# A nanobody against elongation factor P

A phenylalanine stands out from a strand of elongation factor P, with a glutamate-bearing loop beside it and a leucine and a methionine nearby. This surface, on the protein from the Bacteroidota/Chlorobiota group, is the target of a nanobody. Every structure and outcome described here comes from calculation rather than experiment.

Target sequence: MATTSDISKGAFLRYNGELVMVTDYTHITPGKGNAIYTVKSRNVKTGKQSEIRFRSGEKIELVRVETRELQYLYQEGDSLVCMHPETFEQLPVPMVLFGESLKFLKENTIVLVKFDDNDVPVYAEPPTHVELEVTYTEPGLKGDTSTRALKPATVETGATVQVPLFVEAGERIKVNAETGEYVERVK

Starting nanobody: EVQLVESGGGLVKPGGSLRLSCAASGFTVGGHSMFWFRQAPGKEREFVSAIKVDGETKYADSVKGRFTISRDNAKNSLYLQMNSLRAEDTAVYYCVTRIREDSTPTLYWGQGTLVTVSS

A model of the two together, with the target as the first chain:
């Protein structure tokens, strides 16, 4: 049986019949009374954020999720059509499940999708590292070889990534999709 | 550098047969999973068939028993034998491979070849 001590960022809770994902939480111990967990959450179906308060030790309903790798094929409406890599079965994954990470996602690559115990997708993200072509960036300063000076670059998905000055448009780069940071050039 | 070039599409009557070919370059066909996908006008792309590195084959239910995927590693080519063709098989057929490099498995698509099944 789960209680508030089992709450962590990224956990999934059923609250008032709705599935929500914990995006942040704080634990406050007042001078009198039980400690309080204040949980920031995102409703899986609607994407709406809300705040939930629990007394410390209160029973909660954690929902187990399973992560699967799927191959992203193409967009159809508000969903990305993805394929299971071994059975080749296709399923729609709602774009809302990707949140802000959608900006690093490109067709024909792997996506990571979390499923609840009814095989319903509840969260999605690109792999930690993605390879993207730079479509625009200003030319670097002549003779600058520093990797510590950065400039904005637009990549093929439309996102902006800070890159070293030696990176030029038309080059491919590896990006950490979790942090949004440049990793290295790709040949 | 990865290239997939399909051929063999055309017009055929219902009940007829066609054999599609896919010439590959930049990788070895026998070392990667190979696929056929198709897209009918106004419809979503759909999986047709696959052949895995170990030779195991898979087929969509709609084509099972009528289509046969095969490969020729010496010619670095993939094939799709299509028999008992129906109007609903009309589509652009794509040769596809999945290549894992340093990052993640990525799909590479050919330009497609049109198959029209009509009276």
């Amino acid at each position: 049986m789960a209680t508030t001590s089992d709450i962590s960022k990224g956990a999934f809770l059923r609250y008032n019949g709705e599935l929500v994902m914990v995006t942040d939480y704080t634990h406050i111990t007042p001078g009198k009374g039980n400690a309080i967990y204040t949980v920031k959450s995102r409703n899986v179906k609607t994407g709406k954020q809300s705040e939930i308060r629990f007394r410390s030790g209160e029973k909660i309903e954690l929902v187990r999720v399973e992560t699967r790798e799927l191959q992203y094929l193409y967009q159809e409406g508000d969903s990305l059509v993805c394929m299971h890599p071994e059975t080749f079965e296709q399923l729609p994954v709602p774009m809302v499940l990707f949140g802000e990470s959608l900006k690093f996602l490109k067709e024909n690559t792997i996506v990571l999708v979390k499923f609840d115990d009814n095989d319903v997708p509840v969260y999605a993200e690109p792999p930690t590292h993605v390879e993207l072509e730079v479509t625009y960036t200003e030319p670097g300063l002549k003779g600058d070889t520093s990797t510590r000076a950065l400039k904005p670059a637009t990549v093929e998905t439309g996102a902006t990534v800070q890159v070293p000055l030696f990176v030029e448009a038309g080059e491919r780069i590896k990006v950490n999709a979790e942090t949004g940071e440049y990793v290295e050039r790709v040949k | 550098e990865v290239q997939l070039v399909e051929s063999g599409g055309g017009l055929v009557k219902p009940g007829g047969s066609l054999r599609l070919s896919c010439a590959a370059s930049g990788f070895t066909v026998g070392g990667h999973s190979m696929f056929w996908f198709r897209q009918a006008p106004g419809k979503e792309r759909e999986f047709v068939s696959a052949i895995k590195v170990d030779g195991e084959t898979k087929y969509a239910d709609s084509v099972k028993g009528r289509f046969t995927i095969s490969r020729d590693n010496a010619k670095n080519s993939l094939y799709l034998q299509m028999n008992s063709l129906r109007a609903e098989d009309t589509a652009v057929y794509y040769c596809v491979t999945r290549i894992r490099e340093d990052s993640t498995p990525t799909l590479y698509w050919g330009q497609g070849t049109l198959v029209t099944v009509s009276s």

Numbering is sequential along each chain, with no antibody scheme. In the starting model, binder Phe35, Phe47, Ala50 and Lys58 surround target Phe88, while binder Lys52 touches that ring and forms a salt bridge with target Glu86. Framework Phe37 covers target Leu73 and Met83, and the nanobody's third binding loop, CDR3, runs past target Gln71, Asn108 and Ile110. Each variant is built on and compared with the incumbent, the best design so far.

## Variant 1: p.Arg98Leu

The CDR3 mutation p.Arg98Leu is predicted to bind far worse than the starting design. Binder Arg98 lies against target Pro85 and hydrogen-bonds to its backbone, a bond that a leucine side chain cannot make. That loss may matter in this background, but the variant has no reliable pose to confirm it. The starting design remains the incumbent.

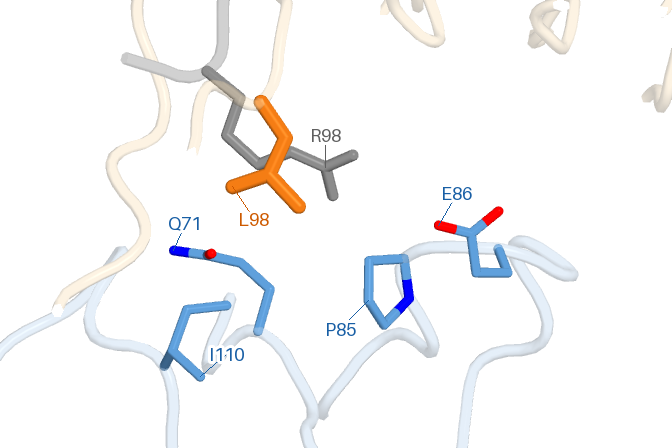
The site of p.Arg98Leu, with the old side chain gray, the new one orange, and target Gln71, Pro85, Glu86 and Ile110 blue. Throughout, dashed lines are the polar contacts of just the one model drawn; the text follows the consensus of the predictions, so the two can differ.

## Variant 2: p.Arg98Leu, p.Thr104Asn, p.Pro105Gly

Together, p.Arg98Leu, p.Thr104Asn and p.Pro105Gly come out behind in the prediction and are dropped. In the incumbent, Thr104 grazes target Ile110, while Pro105 rests on it and makes a backbone hydrogen bond to target Gln71. Glycine could loosen this loop, although the variant cannot be placed with confidence and the mutations' effects remain entangled.

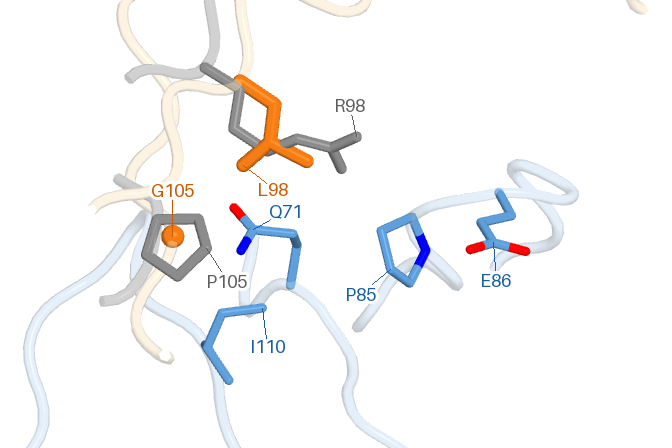
Mutations p.Pro105Gly and p.Arg98Leu, with target Gln71, Pro85, Glu86 and Ile110.

## Variant 3: p.Thr104Asn

On its own, p.Thr104Asn is favored by the calculation. Where threonine only brushes target Ile110, asparagine settles against target Thr109 and Ile110 and hydrogen-bonds to the Ile110 backbone. Binder Thr106 also gains contact with target Asn108. The amide reaches farther than threonine's hydroxyl, which plausibly suits the exposed backbone here. This variant becomes the incumbent.

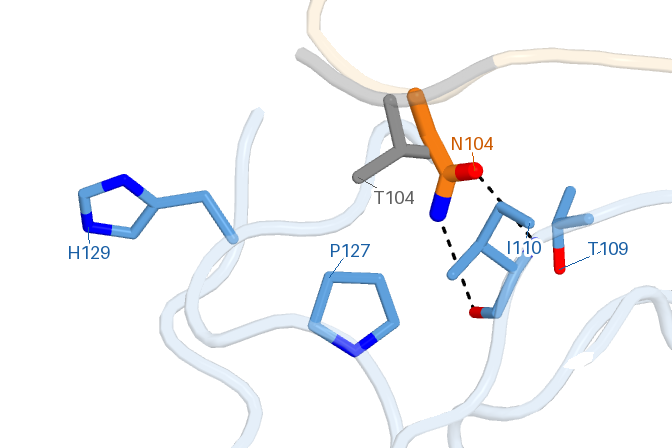
Mutation p.Thr104Asn beside target Thr109, Ile110, Pro127 and His129.

## Variant 4: p.Lys52Ser, p.Thr106Gln, p.Leu107Gln

The combination of p.Lys52Ser, p.Thr106Gln and p.Leu107Gln is strongly disfavored by the calculation. The incumbent pairs Lys52 with target Glu86, sets Thr106 against target Asn108, and lays Leu107 across target Gln71 and Asn108. Serine cannot keep the salt bridge, and glutamine makes position 107 polar. Either could contribute, but no dependable pose emerges. The incumbent stays.

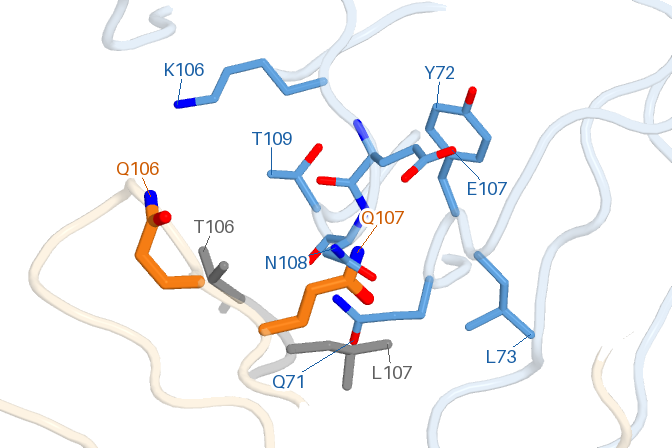
Mutations p.Leu107Gln and p.Thr106Gln, laid onto the earlier design's pose, with target Gln71, Tyr72, Leu73, Lys106, Glu107, Asn108 and Thr109.

## Variant 5: p.Phe35Leu, p.Lys58Val

With p.Phe35Leu in CDR1 and p.Lys58Val in CDR2, the nanobody is predicted to bind better. Both positions keep their contact with target Phe88, and Leu35 also reaches target Met83. Framework Arg45 gains a hydrogen bond to the backbone of target Leu73. Smaller aliphatic side chains may fit more easily around the ring, though neither mutation is tested alone. Both carry forward.

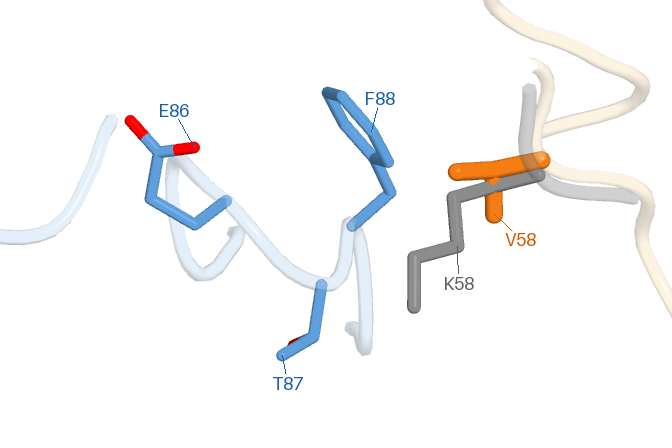
Mutation p.Lys58Val near target Glu86, Thr87 and Phe88.

## Variant 6: p.Leu107Gln

The single mutation p.Leu107Gln comes out far behind in the prediction and is discarded. Binder Leu107 lies against target Gln71 and Asn108 and shares a backbone hydrogen bond with the latter. The glutamine variant's placement is uncertain. Although these target neighbors are polar, a nonpolar side chain may serve better by sheltering the backbone pairing from water.

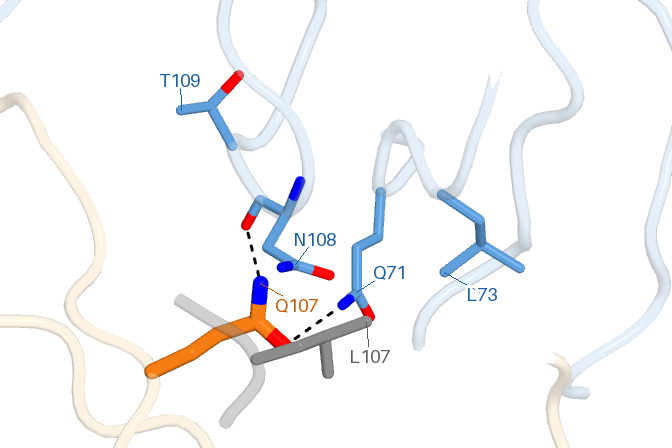
Mutation p.Leu107Gln with target Gln71, Leu73, Asn108 and Thr109.

## Variant 7: p.Leu35Asp, p.Asp102Arg, p.Leu107Val

The calculation heavily disfavors p.Leu35Asp, p.Asp102Arg and p.Leu107Val together. The nanobody adopts a different pose: its residue 35 leaves target Met83 and Phe88 to hydrogen-bond with Tyr74, and its residue 107 trades target Gln71 and Asn108 for Gln90. Arg102 removes a like-charge approach to target Glu131 but finds no lasting partner. A charge in the nonpolar cluster and a shorter residue 107 are both plausible causes. The incumbent holds.

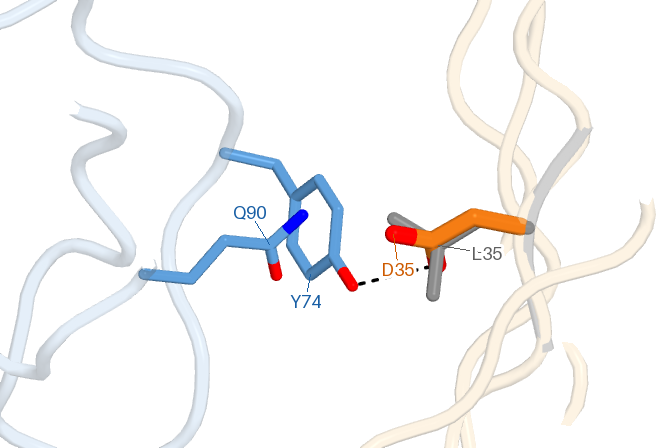
Mutation p.Leu35Asp with target Tyr74 and Gln90, the old binder laid onto the new pose.

## Variant 8: p.Ser33Thr, p.Arg98Leu, p.Arg100Lys

The set p.Ser33Thr, p.Arg98Leu and p.Arg100Lys comes out ahead in the prediction and gives the new incumbent. Binder positions 33 and 100 previously have no stable partners; now Thr33 touches target Phe88 and Lys100 forms a salt bridge with target Glu86. Binder Asn104 gains a hydrogen bond to the backbone of target His129, and binder Asp102 no longer sits near target Glu131.

Leu98 keeps contact with target Gln71 but gives up Pro85, and binder Phe47 loses its backbone bond to target Gln90. Since p.Arg98Leu alone fares badly in the starting design, the accompanying or earlier mutations probably compensate for it.

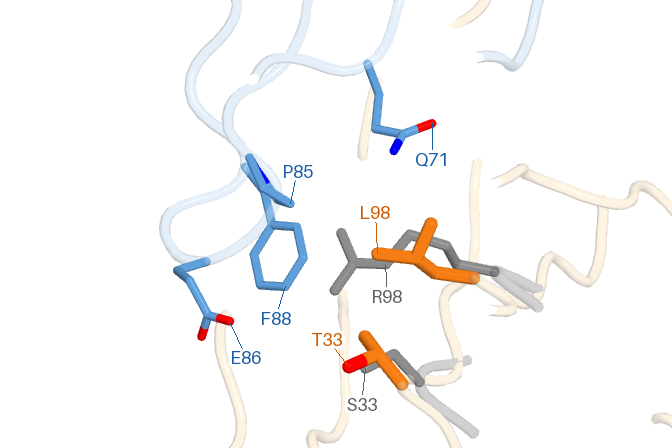
Mutations p.Arg98Leu and p.Ser33Thr among target Gln71, Pro85, Glu86 and Phe88.

## Variant 9: p.Pro105Met

A nanobody carrying p.Pro105Met is predicted to bind much worse. Methionine still touches target Ile110, but the backbone hydrogen bond between them disappears. Binder Asn104 loses target Pro127 and His129, and binder Arg45 loses its salt bridge to target Glu107. Proline's ring probably holds CDR3 in a shape that presents its backbone to the target. Pro105 stays.

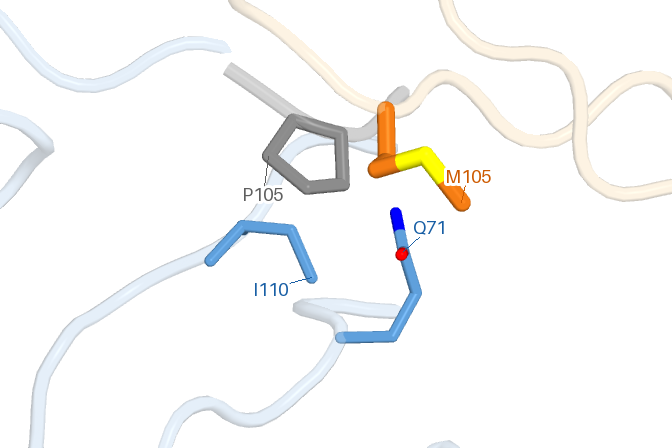
Mutation p.Pro105Met next to target Gln71 and Ile110.

## Variant 10: p.Lys52Met, p.Val58His, p.Thr106His

Combining p.Lys52Met, p.Val58His and p.Thr106His puts the variant far behind in the prediction. Met52 and His58 still meet target Phe88, and His106 firms up a faint contact with target Asn108. However, the salt bridge and hydrogen bond from Lys52 to target Glu86 are gone, as is the backbone bond from binder Pro105 to target Ile110. These polar losses may outweigh the packing that remains. Nothing carries forward.

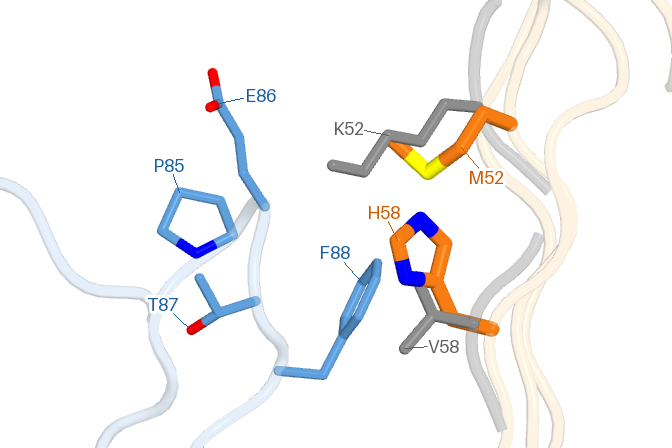
Mutations p.Lys52Met and p.Val58His with target Pro85, Glu86, Thr87 and Phe88.

## Variant 11: p.Lys52Leu, p.Lys100Arg, p.Asn104Ile

Far worse binding is predicted for p.Lys52Leu, p.Lys100Arg and p.Asn104Ile, so the incumbent stands. Its Lys52 and Lys100 both pair with target Glu86, and its Asn104 bonds to the backbone of target His129. Arginine keeps a positive charge, whereas leucine and isoleucine side chains offer neither charge nor hydrogen bonds. Without a trustworthy pose, that explanation remains tentative.

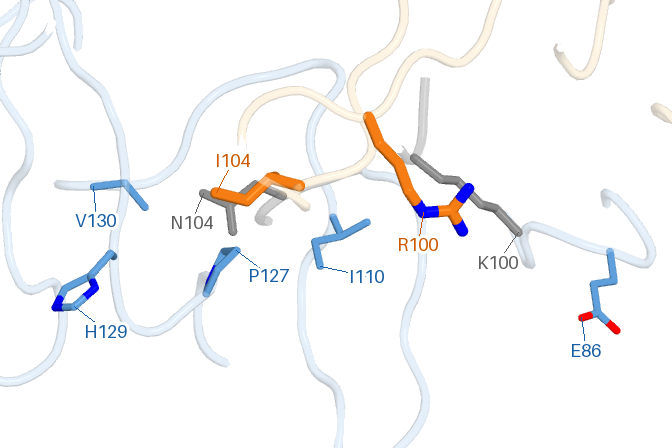
Mutations p.Asn104Ile and p.Lys100Arg with target Glu86, Ile110, Pro127, His129 and Val130.

## Variant 12: p.Gly31Ser, p.Met34Thr

The CDR1 pair p.Gly31Ser and p.Met34Thr comes out about level in the prediction. Neither position holds a persistent contact with the target before or after, which is consistent with so little change. The incumbent keeps Gly31 and Met34.

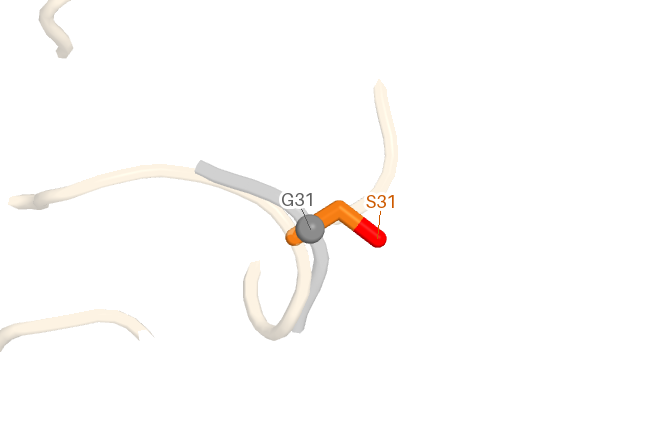
Mutation p.Gly31Ser, with no target residue close enough to be drawn.

## Variant 13: p.Ala50Leu, p.Pro105Leu

Paired, p.Ala50Leu and p.Pro105Leu are sharply disfavored by the calculation, and neither is kept. Binder Ala50 sits against target Phe88, where leucine might crowd the ring. Replacing Pro105 might again disturb the backbone pairing with target Ile110. The model finds no convincing arrangement in which to check either idea.

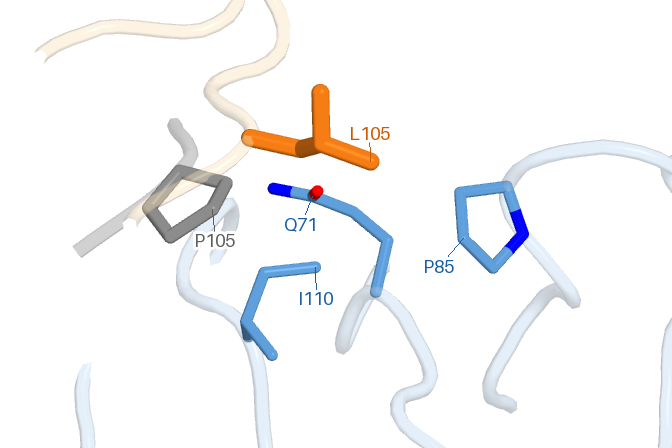
Mutation p.Pro105Leu with target Gln71, Pro85 and Ile110.

## Variant 14: p.Thr33Ala, p.Asn104Asp

The variant with p.Thr33Ala and p.Asn104Asp is predicted to bind far worse. Ala33 no longer reaches target Phe88, and Asp104 rests on target Ile110 instead of engaging Pro127 and His129. Binder Arg45 also loses its bonds to target Leu73 and Glu107. Aspartate resembles asparagine in shape but lacks its hydrogen-bond donor, which may matter alongside the lost packing at position 33. The incumbent is unchanged.

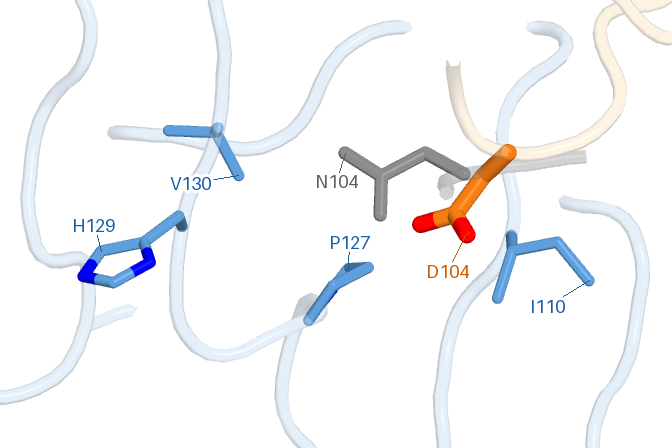
Mutation p.Asn104Asp near target Ile110, Pro127, His129 and Val130.

## Variant 15: p.Asn104Arg, p.Leu107Gly

In the prediction, p.Asn104Arg with p.Leu107Gly falls far behind. Arg104 still touches target Pro127 but misses the His129 backbone. Gly107 retains the backbone bond to target Asn108, yet has no side chain to lay against it or Gln71. Binder Arg45 again releases target Leu73 and Glu107, and binder Glu44 approaches the like-charged target Glu76. Backbone pairing at 107 seems insufficient to offset these changes, and both mutations are dropped.

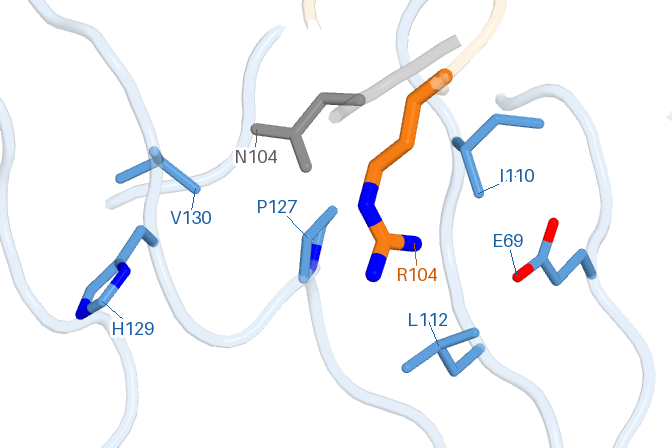
Mutation p.Asn104Arg with target Glu69, Ile110, Leu112, Pro127, His129 and Val130.

## Variant 16: p.Thr106Arg

The calculation disfavors p.Thr106Arg. Binder Thr106 only skims target Gln71, Asn108 and Thr109. Arginine makes fuller contact with Asn108 but brings its positive charge near target Lys106 and Arg172, and binder Pro105 loses its backbone bond to target Ile110. Repulsion may be nudging the loop out of place. The incumbent stays.

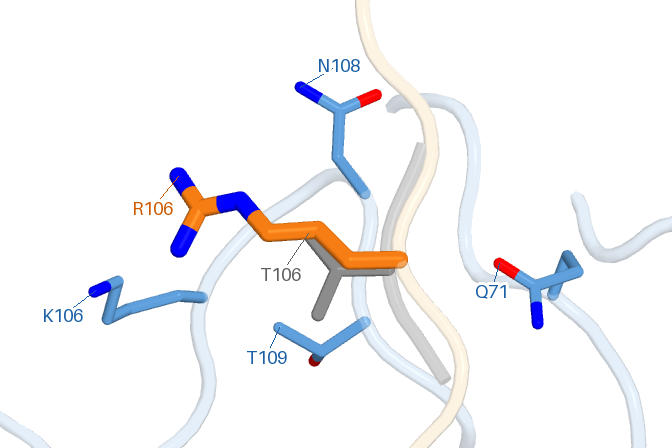
Mutation p.Thr106Arg beside target Gln71, Lys106, Asn108 and Thr109.

## The resulting design

Variant 8 is the overall best, carrying p.Ser33Thr, p.Phe35Leu, p.Lys58Val, p.Arg98Leu, p.Arg100Lys and p.Thr104Asn. It is predicted to bind far better than the starting nanobody, with moderate confidence in the modelled interface.

Final nanobody: EVQLVESGGGLVKPGGSLRLSCAASGFTVGGHTMLWFRQAPGKEREFVSAIKVDGETVYADSVKGRFTISRDNAKNSLYLQMNSLRAEDTAVYYCVTLIKEDSNPTLYWGQGTLVTVSS

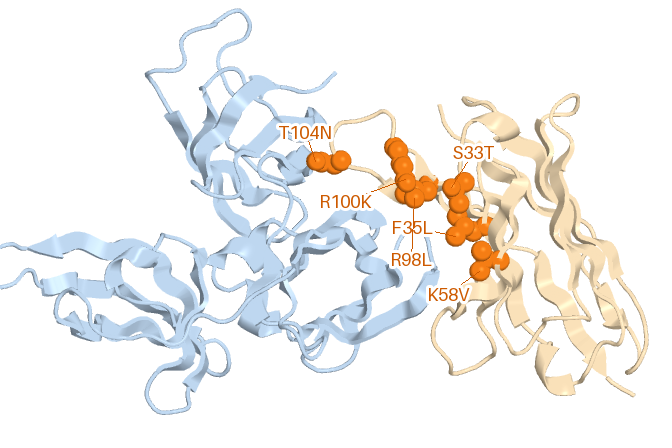
The whole final complex, with the target pale blue, the binder pale orange, and side chains that differ from the start as orange spheres.

## What this target wants from a binder

Around target Phe88, the predictions favor a compact, largely nonpolar cradle of binder Thr33, Leu35, Phe47, Ala50 and Val58. Beside it, target Glu86 appears to want positive partners, here Lys52 and Lys100. Both preferences rest on combined mutations, so individual contributions are uncertain. Framework Phe37, Glu44, Arg45 and Trp109 extend the interface, but no alternatives to them are tested.

The clearest evidence concerns CDR3, where single mutations support asparagine at 104, proline at 105 and leucine at 107. These appear to supply, respectively, a neutral amide for the target's backbone, a constrained loop against target Ile110, and nonpolar cover over target Gln71 and Asn108. Leucine at binder position 98 depends on the surrounding sequence.

The predictions argue against replacing Pro105, making binder position 107 polar, or placing a positive charge at binder position 106. With less certainty, they also disfavor an acid at 35, an uncharged residue at 52, and a smaller side chain at 107.